# Mutations in a minibinder against a DUF4325 domain-containing protein

The target was a DUF4325 domain-containing protein from Bacteroides.

Target sequence: MTISILSDFNESPGPRYCKQGKASGEEFYHKILNSKFADAIKSKQKLQLNLDGTDGYMSSFWDEAIGNLVFDFSSQKVNEYLEIISKEEPVWKELIFKSIIPEWEERRIKNDTPKKTSQNDHKAWFRLVNGQLEQKIWISSSVV

Starting binder: QSDNSRYRFANRRFRRRAEELGVDLGSERLVRFLDRAFARAGADYVRLSRADLAPFLPAELAEFFGPDDEIVVYPAR

This is the structural model for those sequences.
């Protein structure tokens, strides 16, 4: 299964958090990436993200989107099920797998919870708990 | 305005804005800084903040960065 950032989300991906602007990494994670990744685990299929065709990214966009994914599913599941297609800018695949994922696994182990800036706009989302997918409104550590 | 820079900024919007402002992303001063950043990183890319790049960019281009933003730079070849 494949998500095209250009076709399925936004041609000009934005900042890290919803409160900073449109098309944020936080928004992408909660509106698209979380449920699609849970579906990939359920169906035992890899999830491909195609990054090509957009106006480009700040690393903060991917840091937030993929970081939340690691926090909710662990780096083990993300490494197993996530694939990155970035032919125009191959560096994004390297950044995601060599930097973002390991850094956020350390945060996950320490229970260093991701900040949420859109308190009432995030519907229940999936997290892997004791080998089971659970869907809840997980407690946010920040508001406003 | 140099597409022959040894380094590429991995953001088309940023590169377009630099071009609009007449900023040379392949200037000798900036390239020397990037050489040092890559030597310290030991990786095929670096993540740079506004503070890292501000000495080399006019304020109008530095304002492209929000408070949590980092731009990725990698070797062009």
């Amino acid at each position: 299964m494949t998500i095209s950032i250009l076709s399925d989300f936004n041609e000009s991906p934005g900042p890290r958090y919803c409160k900073q602007g449109k098309a944020s990494g936080e928004e992408f994670y909660h509106k698209i990436l979380n449920s699609k990744f849970a579906d990939a685990i359920k169906s035992k299929q890899k999830l491909q993200l195609n990054l090509d065709g957009t106006d480009g990214y700040m690393s903060s966009f991917w840091d937030e989107a993929i970081g939340n994914l690691v926090f909710d599913f662990s780096s083990q599941k993300v490494n197993e099920y996530l694939e990155i297609i970035s032919k125009e800018e191959p560096v994004w695949k390297e950044l995601i797998f060599k930097s973002i994922i390991p850094e956020w696994e350390e945060r996950r182990i320490k229970n260093d919870t991701p900040k949420k800036t859109s308190q009432n706009d995030h519907k229940a989302w999936f997290r892997l708990v004791n080998g089971q997918l659970e869907q809840k409104i997980w407690i946010s550590s920040s508001v406003v | 305005q140099s597409d022959n820079s040894r380094y590429r900024f991995a953001n088309r919007r940023f590169r377009r804005r630099a071009e609009e402002l007449g900023v040379d992303l392949g200037s000798e001063r900036l390239v020397r800084f990037l050489d040092r950043a890559f030597a310290r990183a030991g990786a095929d890319y670096v993540r740079l903040s506004r503070a890292d790049l501000a000495p080399f960019l006019p304020a109008e281009l530095a304002e492209f960065f929000g408070p949590d933003d980092e731009i990725v730079v990698y070797p062009a070849r």

All structures and effects described here were predicted by computation, and none was checked in an experiment.

## Trial 1: R12L and L30V

Combining R12L with L30V made predicted affinity much higher, and this variant became the parent sequence. In the binder's first helix, R12 had formed a salt bridge with target E88 and a hydrogen bond to the backbone of target T54. Leucine gave up both but kept the packing and backbone hydrogen bond with target D55, whose salt bridge shifted from binder R16 to R13. Position 30, in the second helix, had no lasting target contact.

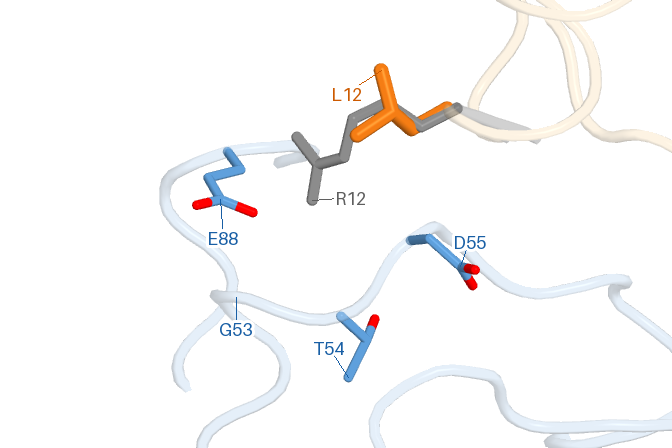
R12L near target T54, D55 and E88, with the old side chain gray, the new one orange and target residues blue. Only one of the repeated predictions is pictured each time, with dashes for its possible hydrogen bonds; some don't hold up in repeat predictions, and the text doesn't count them.

## Trial 2: L12R

The reversion L12R gave lower predicted affinity, so leucine stayed. Arginine recovered its bonds to target T54 and E88, but binder R13 lost its salt bridge to target D55. Leucine may therefore have helped by letting its neighbor engage that aspartate.

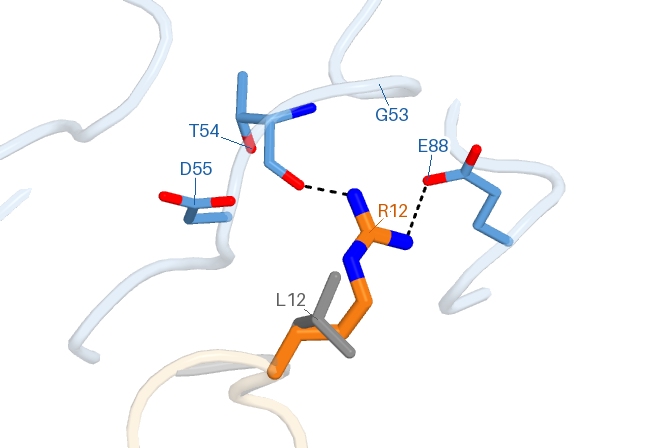
L12R near target T54, D55 and E88.

## Trial 3: L12F and D69S

With L12F and D69S, predicted affinity was about the same, and neither was kept. Phenylalanine preserved the contacts with target D55 and also rested against target E88. In a binder loop, S69 still touched target M58 but lacked aspartate's hydrogen bond to target S60. The mutations may have been individually neutral or may have offset each other.

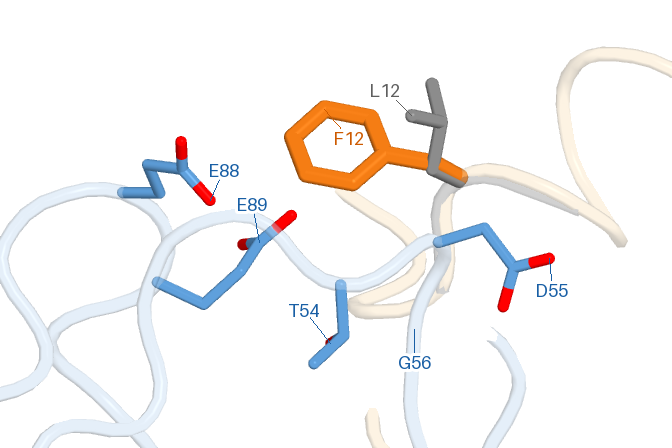
L12F near target D55, E88 and E89.

## Trial 4: D44S and E70P

The loop mutations D44S and E70P left predicted affinity essentially unchanged and were dropped. Serine replaced a negative charge near target E94 with a hydrogen bond to it. Proline, which has no amide hydrogen, lost the backbone-to-backbone bond with target S59, possibly cancelling a benefit from serine.

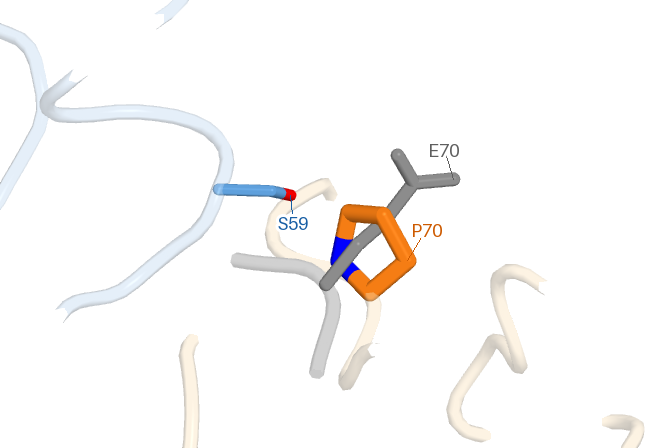
E70P beside target S59.

## Trial 5: R15H and E70I

R15H with E70I produced much lower predicted affinity, so the parent sequence stood. In the first helix, histidine lost R15's salt bridge to target E89, and binder R8 lost its bridge to the same glutamate. I70 gave up backbone pairing with target S59. Either mutation could have been responsible.

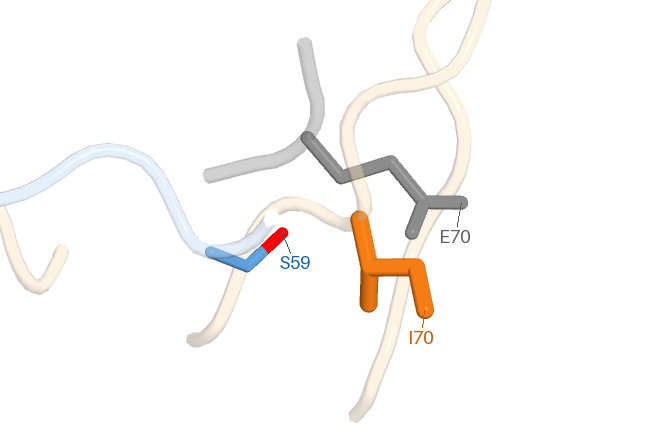
E70I beside target S59.

## Trial 6: Y45R and E70L

When Y45R was paired with E70L, predicted affinity was far lower, and both were discarded. Binder loop residue Y45 had lain against target V91, E94 and L95. Arginine kept a hydrogen bond to target S99 but no longer covered L95. Since L70 preserved the bonds to target S59, losing the aromatic ring over a largely nonpolar patch was the likelier cause.

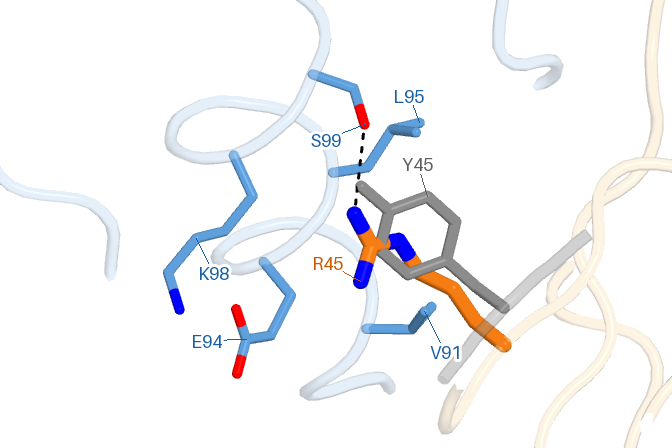
Y45R among target V91, E94, L95 and S99.

## Trial 7: V72R

V72R alone made predicted affinity much lower and was rejected. Valine, in the binder's third strand, had nestled against target V91 and W92. The variant could not be placed reliably on the target, probably because a long, charged side chain did not fit this hydrophobic site.

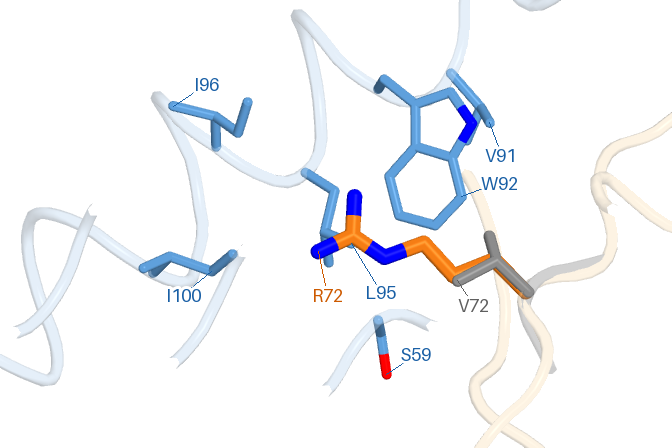
V72R overlaid on the parent sequence's pose, near target S59, V91, W92 and L95.

## Trial 8: R8M and F64N

After R8M and F64N, predicted affinity was far lower, and neither was retained. In the first strand, methionine lost R8's packing and salt bridge with target E89. In the fourth helix, asparagine only grazed target M58, where phenylalanine had packed. This trial could not separate the ionic loss from the hydrophobic one.

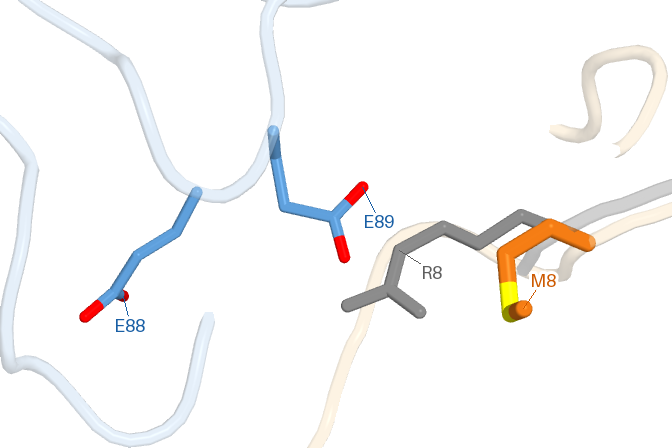
R8M near target E88 and E89.

## Trial 9: P67A

P67A made little difference to predicted affinity and was not adopted. This loop proline had only brushed target Q20, and alanine made no persistent contact, so there was apparently little to lose.

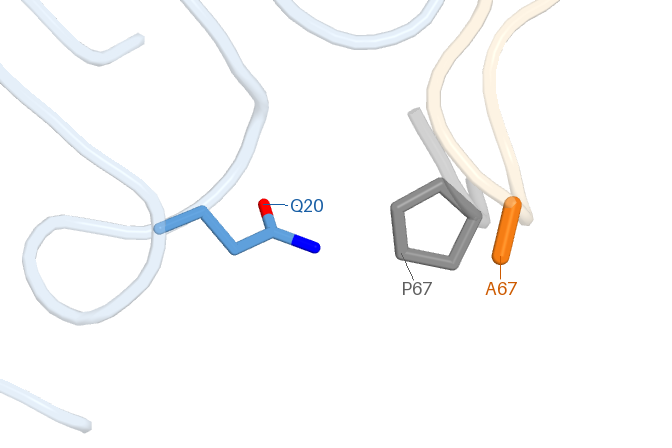
P67A near target Q20.

## Trial 10: D44G

D44G gave higher predicted affinity and entered the parent sequence. Aspartate had held a negative charge close to target E94, whereas glycine hardly touched that residue. Binder A10 also gained packing against target E89. Relief of repulsion was a plausible explanation, provided E70P had masked a similar benefit from serine in trial 4.

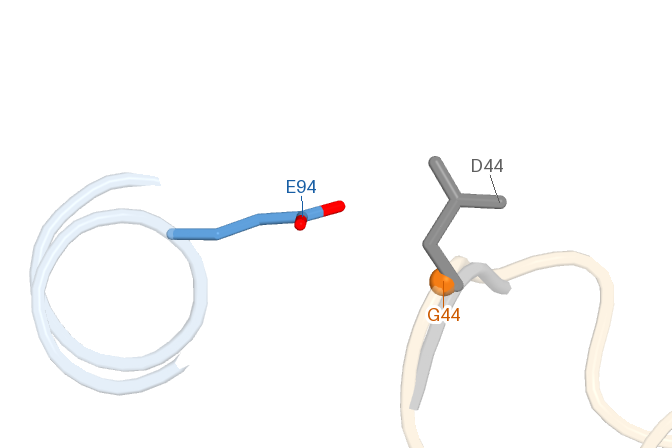
D44G beside target E94.

## Trial 11: R13W and R15H

Together, R13W and R15H left predicted affinity much lower and were set aside. Binder R13 had made a salt bridge with target D55 and hydrogen bonds to target S12, P13 and D55. Tryptophan retained only packing against D55, while H15 again lost the bridge to target E89. The first helix seemed to need positive charge facing these acidic loops.

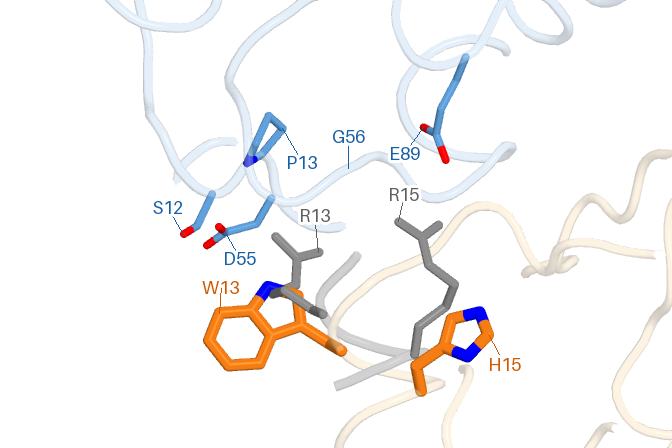
R13W and R15H near target S12, P13, D55 and E89.

## Trial 12: R15Y and P67H

The variant carrying R15Y and P67H had far lower predicted affinity and was discarded. Target E89 lost its salt bridges to binder R15 and R8, along with packing from R8 and A10. H67 made no lasting contact, much like the harmless alanine in trial 9, which pointed to R15Y as the more likely cause.

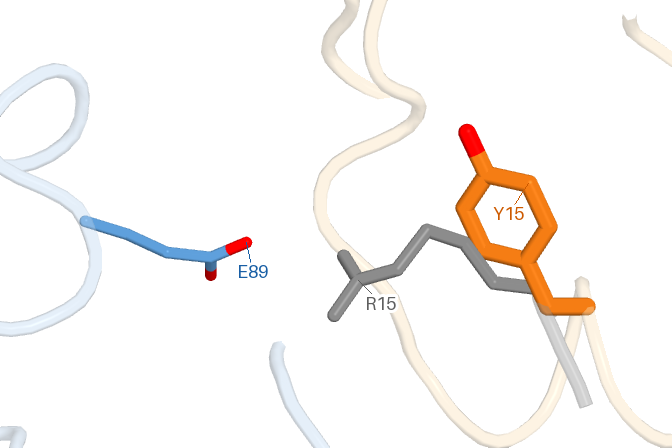
R15Y near target E89.

## Trial 13: D68P

With D68P, predicted affinity was lower, so aspartate remained. This binder loop residue had formed a salt bridge with target R16 and a hydrogen bond with target Q20, neither of which proline's side chain could supply. Binder L12 also lost its backbone bond to target D55, suggesting that the disturbance spread beyond the loop.

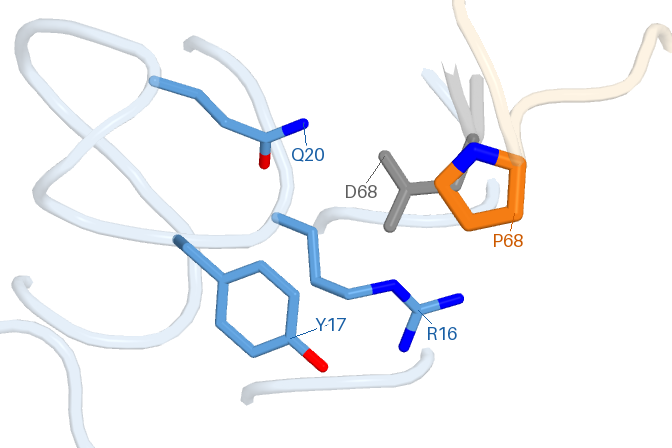
D68P near target R16, Y17 and Q20.

## Trial 14: R13V and D69L

R13V plus D69L made predicted affinity much lower, and the parent sequence was retained. No dependable binding arrangement emerged, so the new contacts were unknown. Nonpolar side chains could not, however, reproduce R13's salt bridge to target D55 or D69's hydrogen bond to target S60. Trial 3 had tolerated losing the latter, making R13V the stronger suspect.

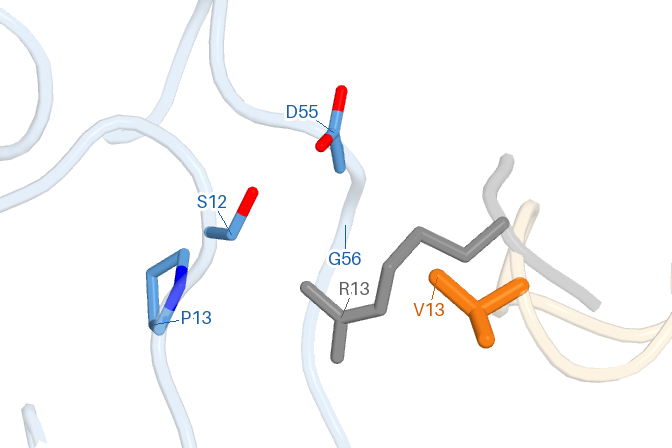
R13V near target S12, P13, D55 and G56.

## Trial 15: F33H

F33H left predicted affinity about level, and the parent sequence did not change. Neither side chain at this position in the second helix made sustained contact with the target.

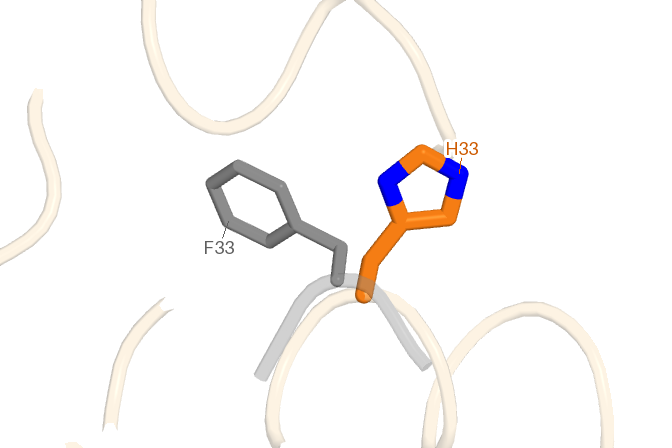
F33H, with no target residue close enough to be drawn.

## Trial 16: G44P

Predicted affinity with G44P was similar to that of the parent sequence, so glycine stayed. Both residues only skimmed target E94. That rigid proline served as well as flexible glycine suggested that the absence of negative charge mattered more than loop flexibility.

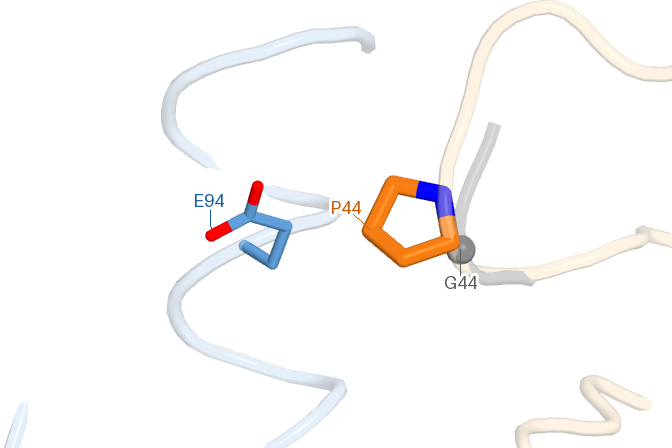
G44P beside target E94.

## Trial 17: F33H and F65V

Pairing F33H with F65V gave higher predicted affinity, and both joined the parent sequence. In a binder loop, valine packed against target M58 as phenylalanine had, and binder D69 gained a hydrogen bond to the backbone of target S60. H33 still had no stable target contact. Because F33H alone had been neutral, the gain probably came from F65V or the combination, perhaps because a smaller side chain let the loop settle.

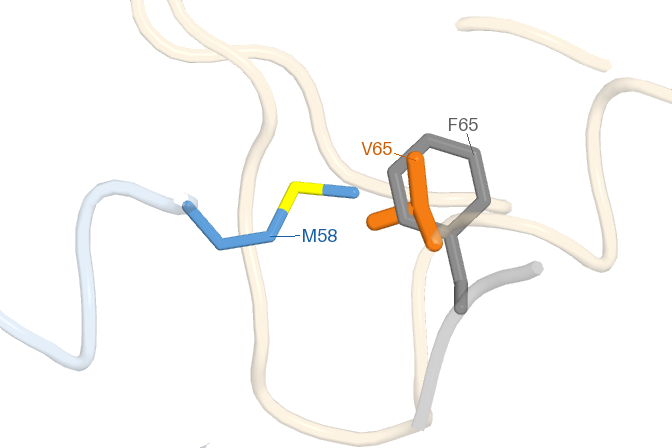
F65V beside target M58.

## Trial 18: E70R

E70R had no appreciable effect on predicted affinity and was not kept. Despite the charge reversal, the hydrogen bonds to target S59 survived, presumably because they came from the binder's backbone.

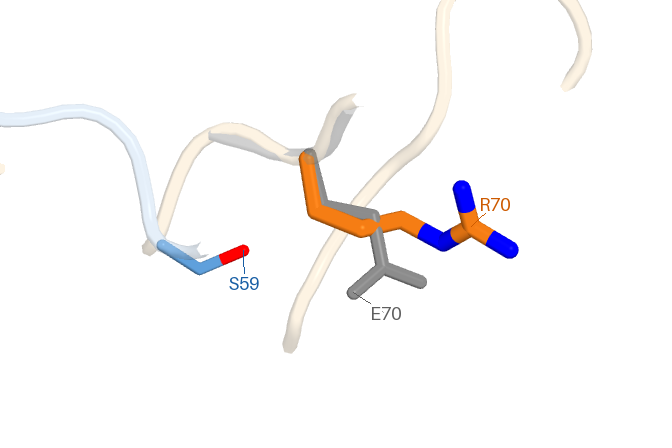
E70R beside target S59.

## Trial 19: F64D

Under F64D, predicted affinity held roughly steady, and phenylalanine stayed. Aspartate scarcely reached target M58, while other contacts shifted, including new hydrogen bonds from binder R13 to target S12 and from binder D68 to target Q20. This tolerance hinted that R8M had caused the drop in trial 8, although the parent sequences differed.

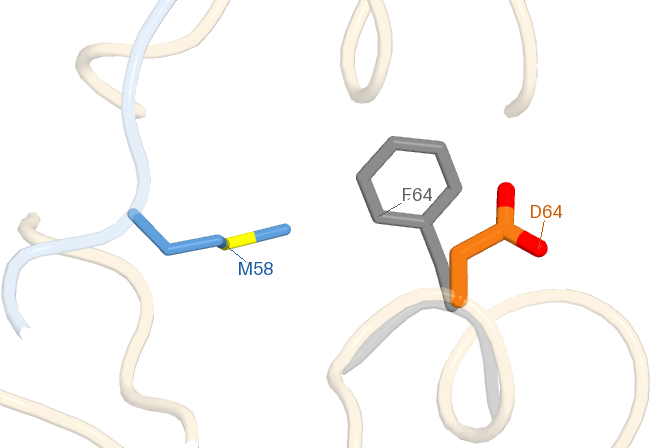
F64D near target M58.

## The best design

The best design came from trial 17. It carried R12L, L30V, F33H, D44G and F65V, and its predicted affinity was much higher than that of the starting binder.

Final sequence: QSDNSRYRFANLRFRRRAEELGVDLGSERVVRHLDRAFARAGAGYVRLSRADLAPFLPAELAEFVGPDDEIVVYPAR

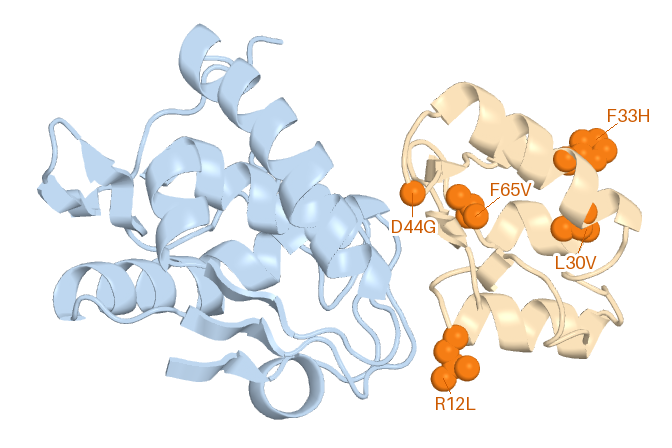
The final complex, with the target pale blue, the binder pale orange and side chains that differ from the start as orange spheres.

## What the target wants from a binder

The predictions favored arginines facing the target's acidic loops: binder R13 at target D55, and binder R8 and R15 at target E89. They also favored a compact hydrophobic residue at binder position 72, against target V91 and W92, and tyrosine at 45, over target V91 and L95. The evidence for the arginines and tyrosine came from paired mutations and was less direct.

Elsewhere on the binder, the predictions preferred leucine to arginine at 12, aspartate at 68, an uncharged residue at 44, and valine at 65 in the company of H33. Position 70 bound through its backbone, and positions 64 and 67 tolerated change. The changes to avoid were a bulky charged residue at 72, an acid beside target E94, proline at 68, and removal of the arginines at 8, 13 and 15.